Changing a nanobody against the mannitol-specific phosphotransferase enzyme IIA component

Target, bacterial mannitol-specific phosphotransferase enzyme IIA component: MKLTNETVLLNQSVATKEEAIRLAGELLVKAGFVSPEYVDAMLEREKLVSTYMGNFLAIPHGTDEAKKHILNSGISLVQVPAGVEFGNGDKPAKVIIGIAGKGDDHLEVLSTVAIAFSEIEVAEQIINASNVDEINAVLEGVEL

Starting nanobody, numbered sequentially along the chain: EVQLVESGGGLVQAGGSLRLSCVASGITIENRLMAWYRQPPGNERDWVATIVREYPVYADSVKGRFTVSRDNAKNTLYLQMNSLEPEDTATYYCWDHSYDIWGQGTLVTVSS

This is the structural model for those sequences.
Amino acid sequence: MKLTNETVLLNQSVATKEEAIRLAGELLVKAGFVSPEYVDAMLEREKLVSTYMGNFLAIPHGTDEAKKHILNSGISLVQVPAGVEFGNGDKPAKVIIGIAGKGDDHLEVLSTVAIAFSEIEVAEQIINASNVDEINAVLEGVEL
Amino acid sequence: EVQLVESGGGLVQAGGSLRLSCVASGITIENRLMAWYRQPPGNERDWVATIVREYPVYADSVKGRFTVSRDNAKNTLYLQMNSLEPEDTATYYCWDHSYDIWGQGTLVTVSS
Repeated sequence: MKLTNETVLLNQSVATKEEAIRLAGELLVKAGFVSPEYVDAMLEREKLVSTYMGNFLAIPHGTDEAKKHILNSGISLVQVPAGVEFGNGDKPAKVIIGIAGKGDDHLEVLSTVAIAFSEIEVAEQIINASNVDEINAVLEGVEL
Repeated sequence: EVQLVESGGGLVQAGGSLRLSCVASGITIENRLMAWYRQPPGNERDWVATIVREYPVYADSVKGRFTVSRDNAKNTLYLQMNSLEPEDTATYYCWDHSYDIWGQGTLVTVSS
């Protein structure tokens, strides 16, 4: 998985988790990974239980039923250095990664991101990144 | 049909220990991204811990006291809770982030 300037928003400030999820979802739409209906599904999925995963990471993704709206596998990233509350986490979310996993890719996409952020140093590097290449370098380094 | 069933809750005094179990059916839990959440009485569900493969992450309030693990042969996710405090009183739920499912929960009550 590789992020691009079209799938990353750096240095954002948002007031609510819903704003963060919409930003992450719209990046997925713009990149052609999902149809617009997926964004509403991401918001609905968050209502079931928050997608906050620890270490400043949230991974909004659609409900199981919304997988039909996934055109291609991909991720988006919204960097929010000041943080945004996901409500039931121990820390605010500062990296919001939108997840679109088509078919059998779904678990692998979620797992790759979750493994990377299991080390808080990875989260800190991405929170402090100045460009997309730095973010990609961190994510690729963990996979290797 | 995919199901998650939690068990192992009960009444325990502060400082005590419990181990919760989450038995999965209809899916194989090996390598899956799973989590434990808890809902204190009258409150929203709070994140407790996440695990993918052997990589756990814990909420600050439970770090060092709780351990998440899984037994692939029994298709079971565990939460070992040590040094329990009254603030740990909650219904505990397991969750699979891939299938948008969770179980019915198991109640843990920690008395003073």

All structures and binding outcomes here are computed predictions, with no measured affinity behind them.

Step 1. Binder S98, in CDR3, only grazes target D64, K67, H106, L107 and L110. What does S98F do?

Prediction: Computed binding goes up, and this design becomes the parent for the next change. F98 rests against target L107 and L110, probably covering greasy helix surface that serine leaves open.

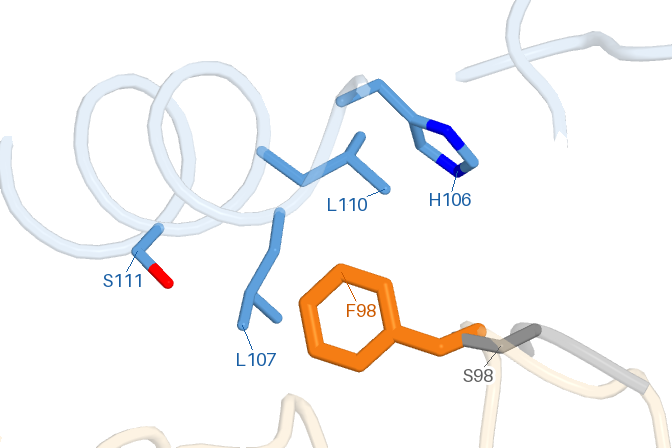
S98F near target H106, L107 and L110, with the old side chain gray, the new one orange and target residues blue. The close-ups each come from a single predicted structure, whose polar contacts are dashed; the text follows the consensus of the predictions, so the two can differ.

Step 2. Binder L33 in CDR1 touches target M53 and A114, while V57 in CDR2 touches target G54 and S118. How do L33W and V57S fare together?

Prediction: The pair is strongly disfavored by the calculation, and the parent stays. Neither new residue can be placed reliably. Tryptophan may crowd the interface, or serine may give up useful nonpolar contact.

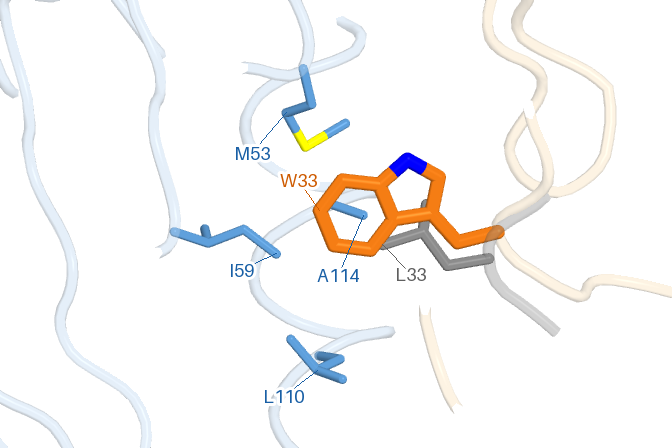
L33W near target M53, L110 and A114.

Step 3. Binder A59 in CDR2 brushes target D90. What follows from A59F?

Prediction: Predicted affinity is lower, so the change is dropped. F59 reaches target G89 and D90, but a large hydrophobic ring probably suits this polar loop poorly.

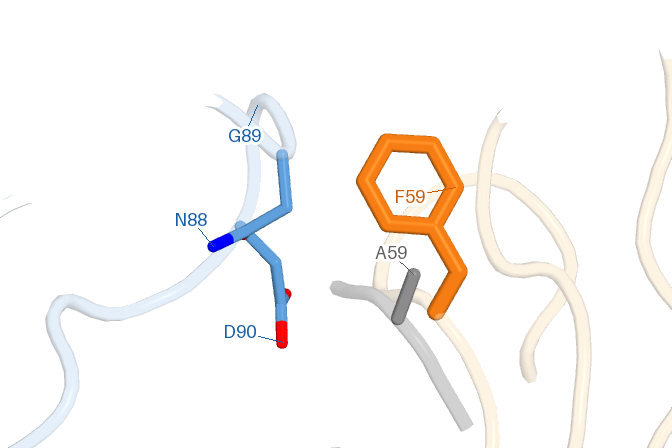
A59F near target N88, G89 and D90.

Step 4. Binder T50 in CDR2 and H97 in CDR3 both touch target M53, and T50 also hydrogen-bonds to its backbone. What happens with T50F and H97S?

Prediction: The design is inferior by the score and is set aside. F50 contacts target M53 and A114 without the hydrogen bond, and S97 only skims target L110. Binder Y37 also loses its bond to the backbone of target S50. Either change could be responsible.

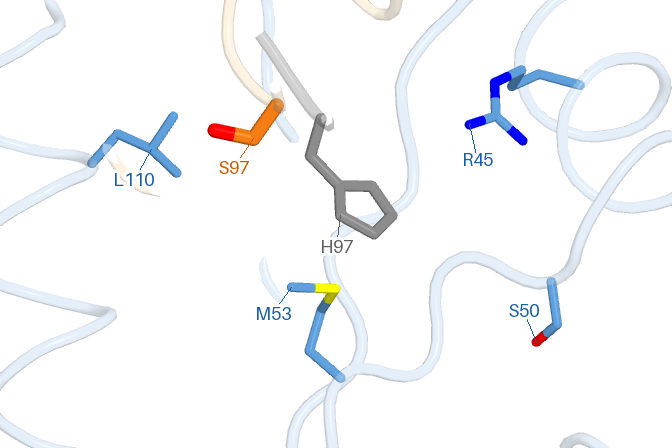
H97S near target R45, M53 and L110.

Step 5. Binder E54 in CDR2 has no lasting target contact, and F98 lies against target L107 and L110. What do E54G and F98M bring?

Prediction: Predicted affinity is higher, and both changes enter the parent. G54 makes no steady contact either, and M98 retains target L107. The contacts do not explain the gain, which could come from either change.

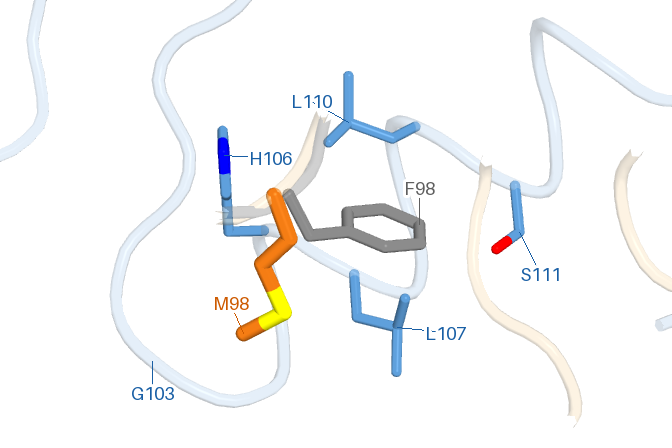
F98M near target H106, L107 and L110.

Step 6. Binder R53 in CDR2 leans on target L144 and hydrogen-bonds to its backbone, while A59 brushes target D90. What is the effect of R53S with A59V?

Prediction: Computed binding goes down sharply, and neither change is kept. S53 has no steady contact, and V59 presses against target D90. Losing arginine's reach to the target's C terminus may matter, as may added bulk at 59.

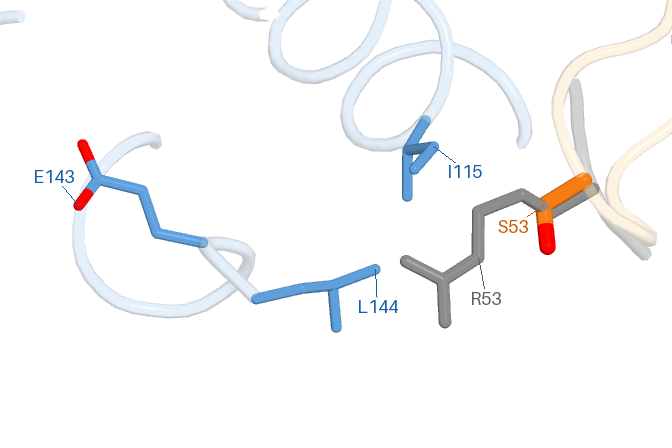
R53S near target I115, E143 and L144.

Step 7. Binder V52 in CDR2 touches target S111, A114 and I115. Binder H97 touches target M53 and hydrogen-bonds to target R45. How do V52A and H97L compare with the parent?

Prediction: The pair is favored by the calculation and is carried forward. A52 barely reaches the helix, while L97 keeps target M53 and bonds through its backbone to target R45 and H61. Binder M98 gains contact with target I99, and the backbone of binder D100 bonds to target D64. CDR3 seems to settle in more closely, though neither change can take sole credit.

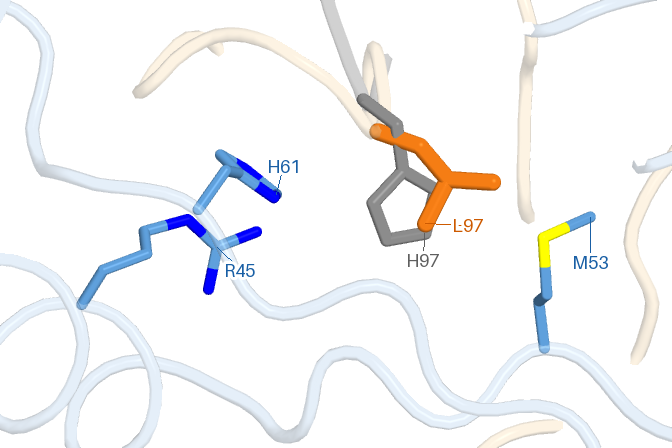
H97L near target R45, M53 and H61.

Step 8. Binder L97 has those contacts with target M53, R45 and H61. Binder D100, in CDR3, forms a salt bridge with target R45, touches target T63 and D64, and hydrogen-bonds with D64. What about L97F with D100A?

Prediction: These changes are predicted to be harmful, so the parent stands. F97 keeps only target M53, and A100 merely grazes target L48. Binder T50 also loses its bond to target M53. The missing polar contacts at 100 are a plausible cause, but so is the bulkier ring at 97.

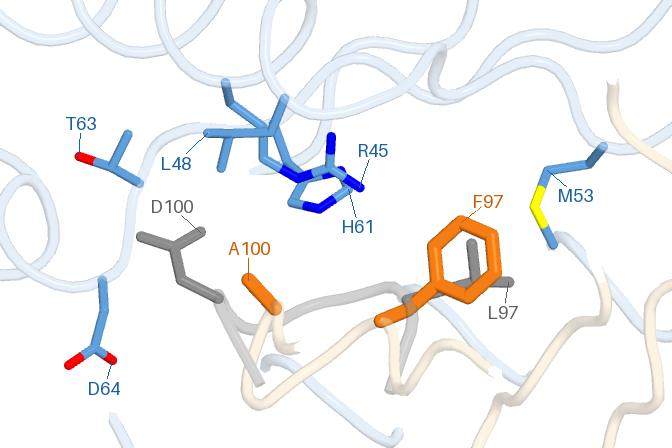
D100A and L97F near target R45, M53, H61 and D64.

Step 9. Binder T50 touches target M53 and bonds to its backbone. What does T50Y do alone?

Prediction: Predicted affinity is lower, and threonine stays. Y50 touches target M53 and A114 and bonds to the backbone of A114 instead. Binder W47 loses contact with target D90, and binder D60 loses its hydrogen bond there. As with phenylalanine, the ring probably disturbs the fit around it.

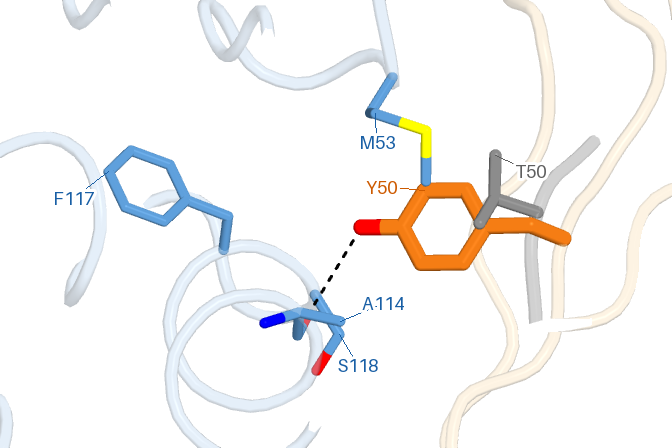
T50Y near target M53, A114 and F117.

Step 10. Binder L97 touches target M53 and bonds to target R45 and H61, while Y99 in CDR3 lies against target D64 and K67. What comes of L97I and Y99L?

Prediction: Computed binding is about level, and the parent is retained. I97 keeps target M53 without the backbone bonds, and L99 shifts to target G103. Both positions appear to allow some variation.

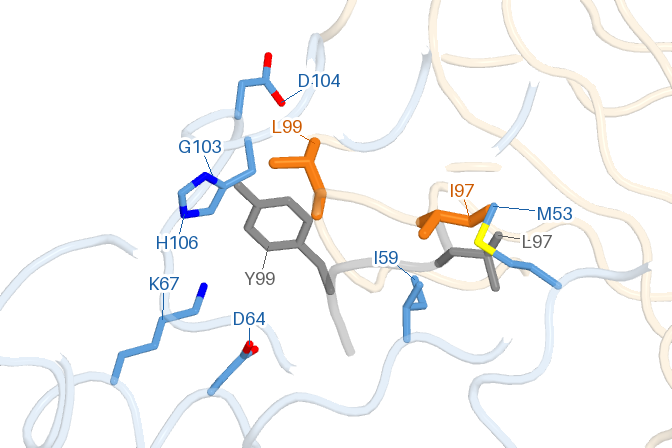
Y99L and L97I near target M53, D64, K67 and G103.

Step 11. Starting again from binder L97, with its contacts to target M53, R45 and H61, what does L97V do?

Prediction: The change is predicted to be harmless, though it is not adopted. V97 also touches target M53 and lacks the backbone bonds. Aliphatic contact with methionine therefore seems to count for more than those bonds.

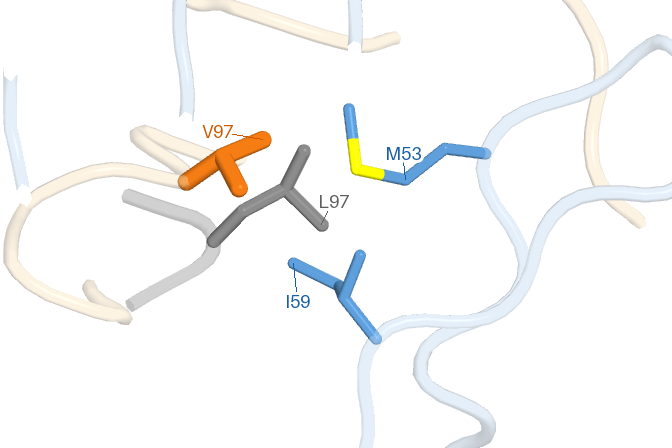
L97V near target M53 and I59.

Step 12. Binder L33 now touches target A114. How does L33F fare?

Prediction: The design is far inferior by the score, and leucine remains. F33 meets target L110 and S111 instead. Binder M98 loses target I99, and binder D100 loses its backbone bond and close contact with target D64. The ring may push CDR3 out of place, and crowding would fit the tryptophan result too.

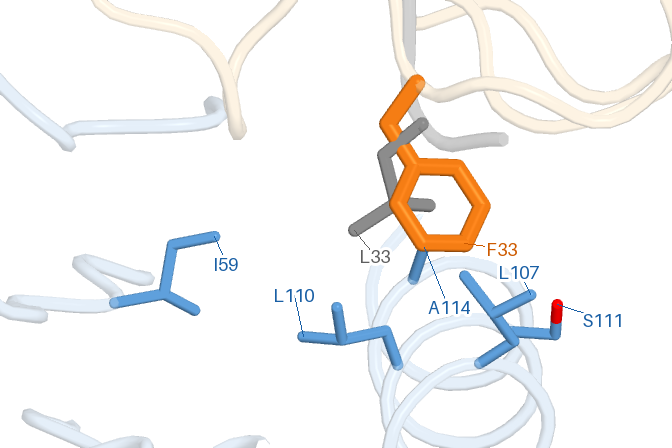
L33F near target L110, S111 and A114.

Step 13. Binder Y55 in CDR2 touches target I115, and M98 sits against target H61, I99 and L110. What do Y55F and M98H do?

Prediction: The calculation disfavors the pair, leaving the parent as it is. F55 keeps target I115. H98 moves to target D104 and L107, hydrogen-bonding to D104, while binder L97 and D100 lose backbone bonds. A polar ring leaving a largely hydrophobic site is the likelier cause, although Y55F is not tested alone.

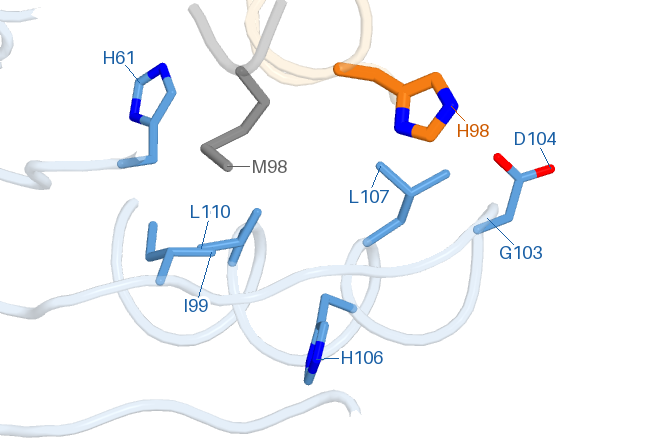
M98H near target H61, I99, D104, L107 and L110.

Step 14. Binder Y99 lies against target D64 and K67. What follows from Y99H?

Prediction: Predicted affinity is essentially unchanged, and tyrosine is kept. H99 only brushes target R45 and D64, suggesting that the tyrosine's contacts contribute little.

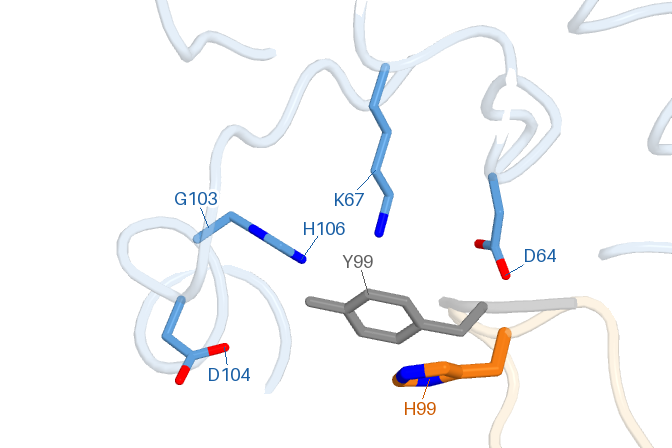
Y99H near target D64, K67 and G103.

Step 15. Binder A59 grazes target D90, and D100 pairs with target R45 while contacting target T63 and D64. What happens with A59S and D100E?

Prediction: Computed binding holds roughly steady, so the parent is not replaced. S59 grazes target D90 as alanine does. E100 keeps target T63 and the hydrogen bonds with D64, and adds target L48, but lacks the salt bridge. That bridge may therefore be dispensable.

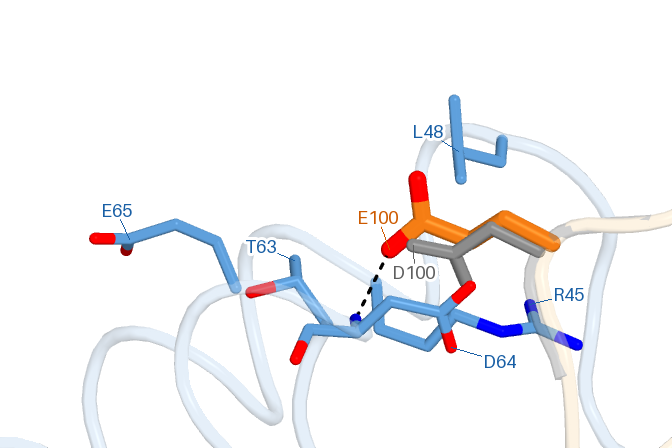
D100E near target R45, L48, T63 and D64.

The best design overall comes from step 7 and carries V52A, E54G, H97L and S98M. Its predicted affinity is much higher than that of the start, and its interface is modelled with confidence.

Final nanobody: EVQLVESGGGLVQAGGSLRLSCVASGITIENRLMAWYRQPPGNERDWVATIARGYPVYADSVKGRFTVSRDNAKNTLYLQMNSLEPEDTATYYCWDLMYDIWGQGTLVTVSS

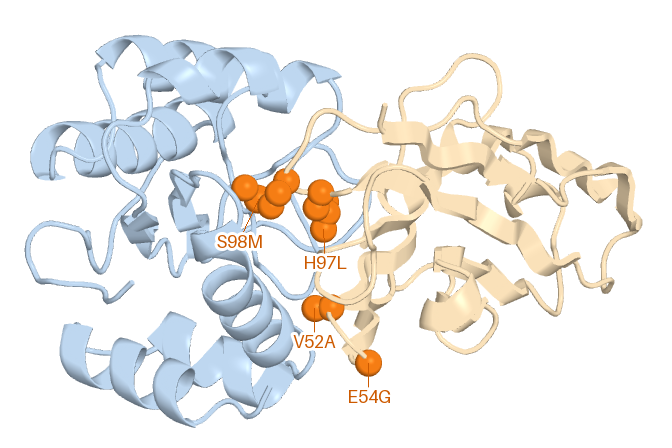
The final complex, with the target pale blue, the binder pale orange and side chains that differ from the start as orange spheres.

For this target, the predictions favor nonpolar contact from CDR3: leucine, isoleucine or valine at binder 97 against target M53, and methionine or phenylalanine at binder 98 near target L110. They favor leucine at binder 33 beside target A114, and threonine at binder 50 bonding to the backbone of target M53. Aspartate or glutamate suits binder 100 beside target T63 and D64. Binder 59 is best kept small, while 99 is tolerant.

The binder's framework also carries the modelled interface, although no step changes it: Y37 meets target V49 and S50, W47 lies on target Y52 to G54, and D60 pairs with target K91.

The calculations argue most clearly against aromatic rings at binder 33, 50 and 59. Serine at 53, 57 or 97, phenylalanine at 55 or 97, valine at 59, histidine at 98 and alanine at 100 also call for caution, but each appears only in a disfavored pair, so its own cost is uncertain.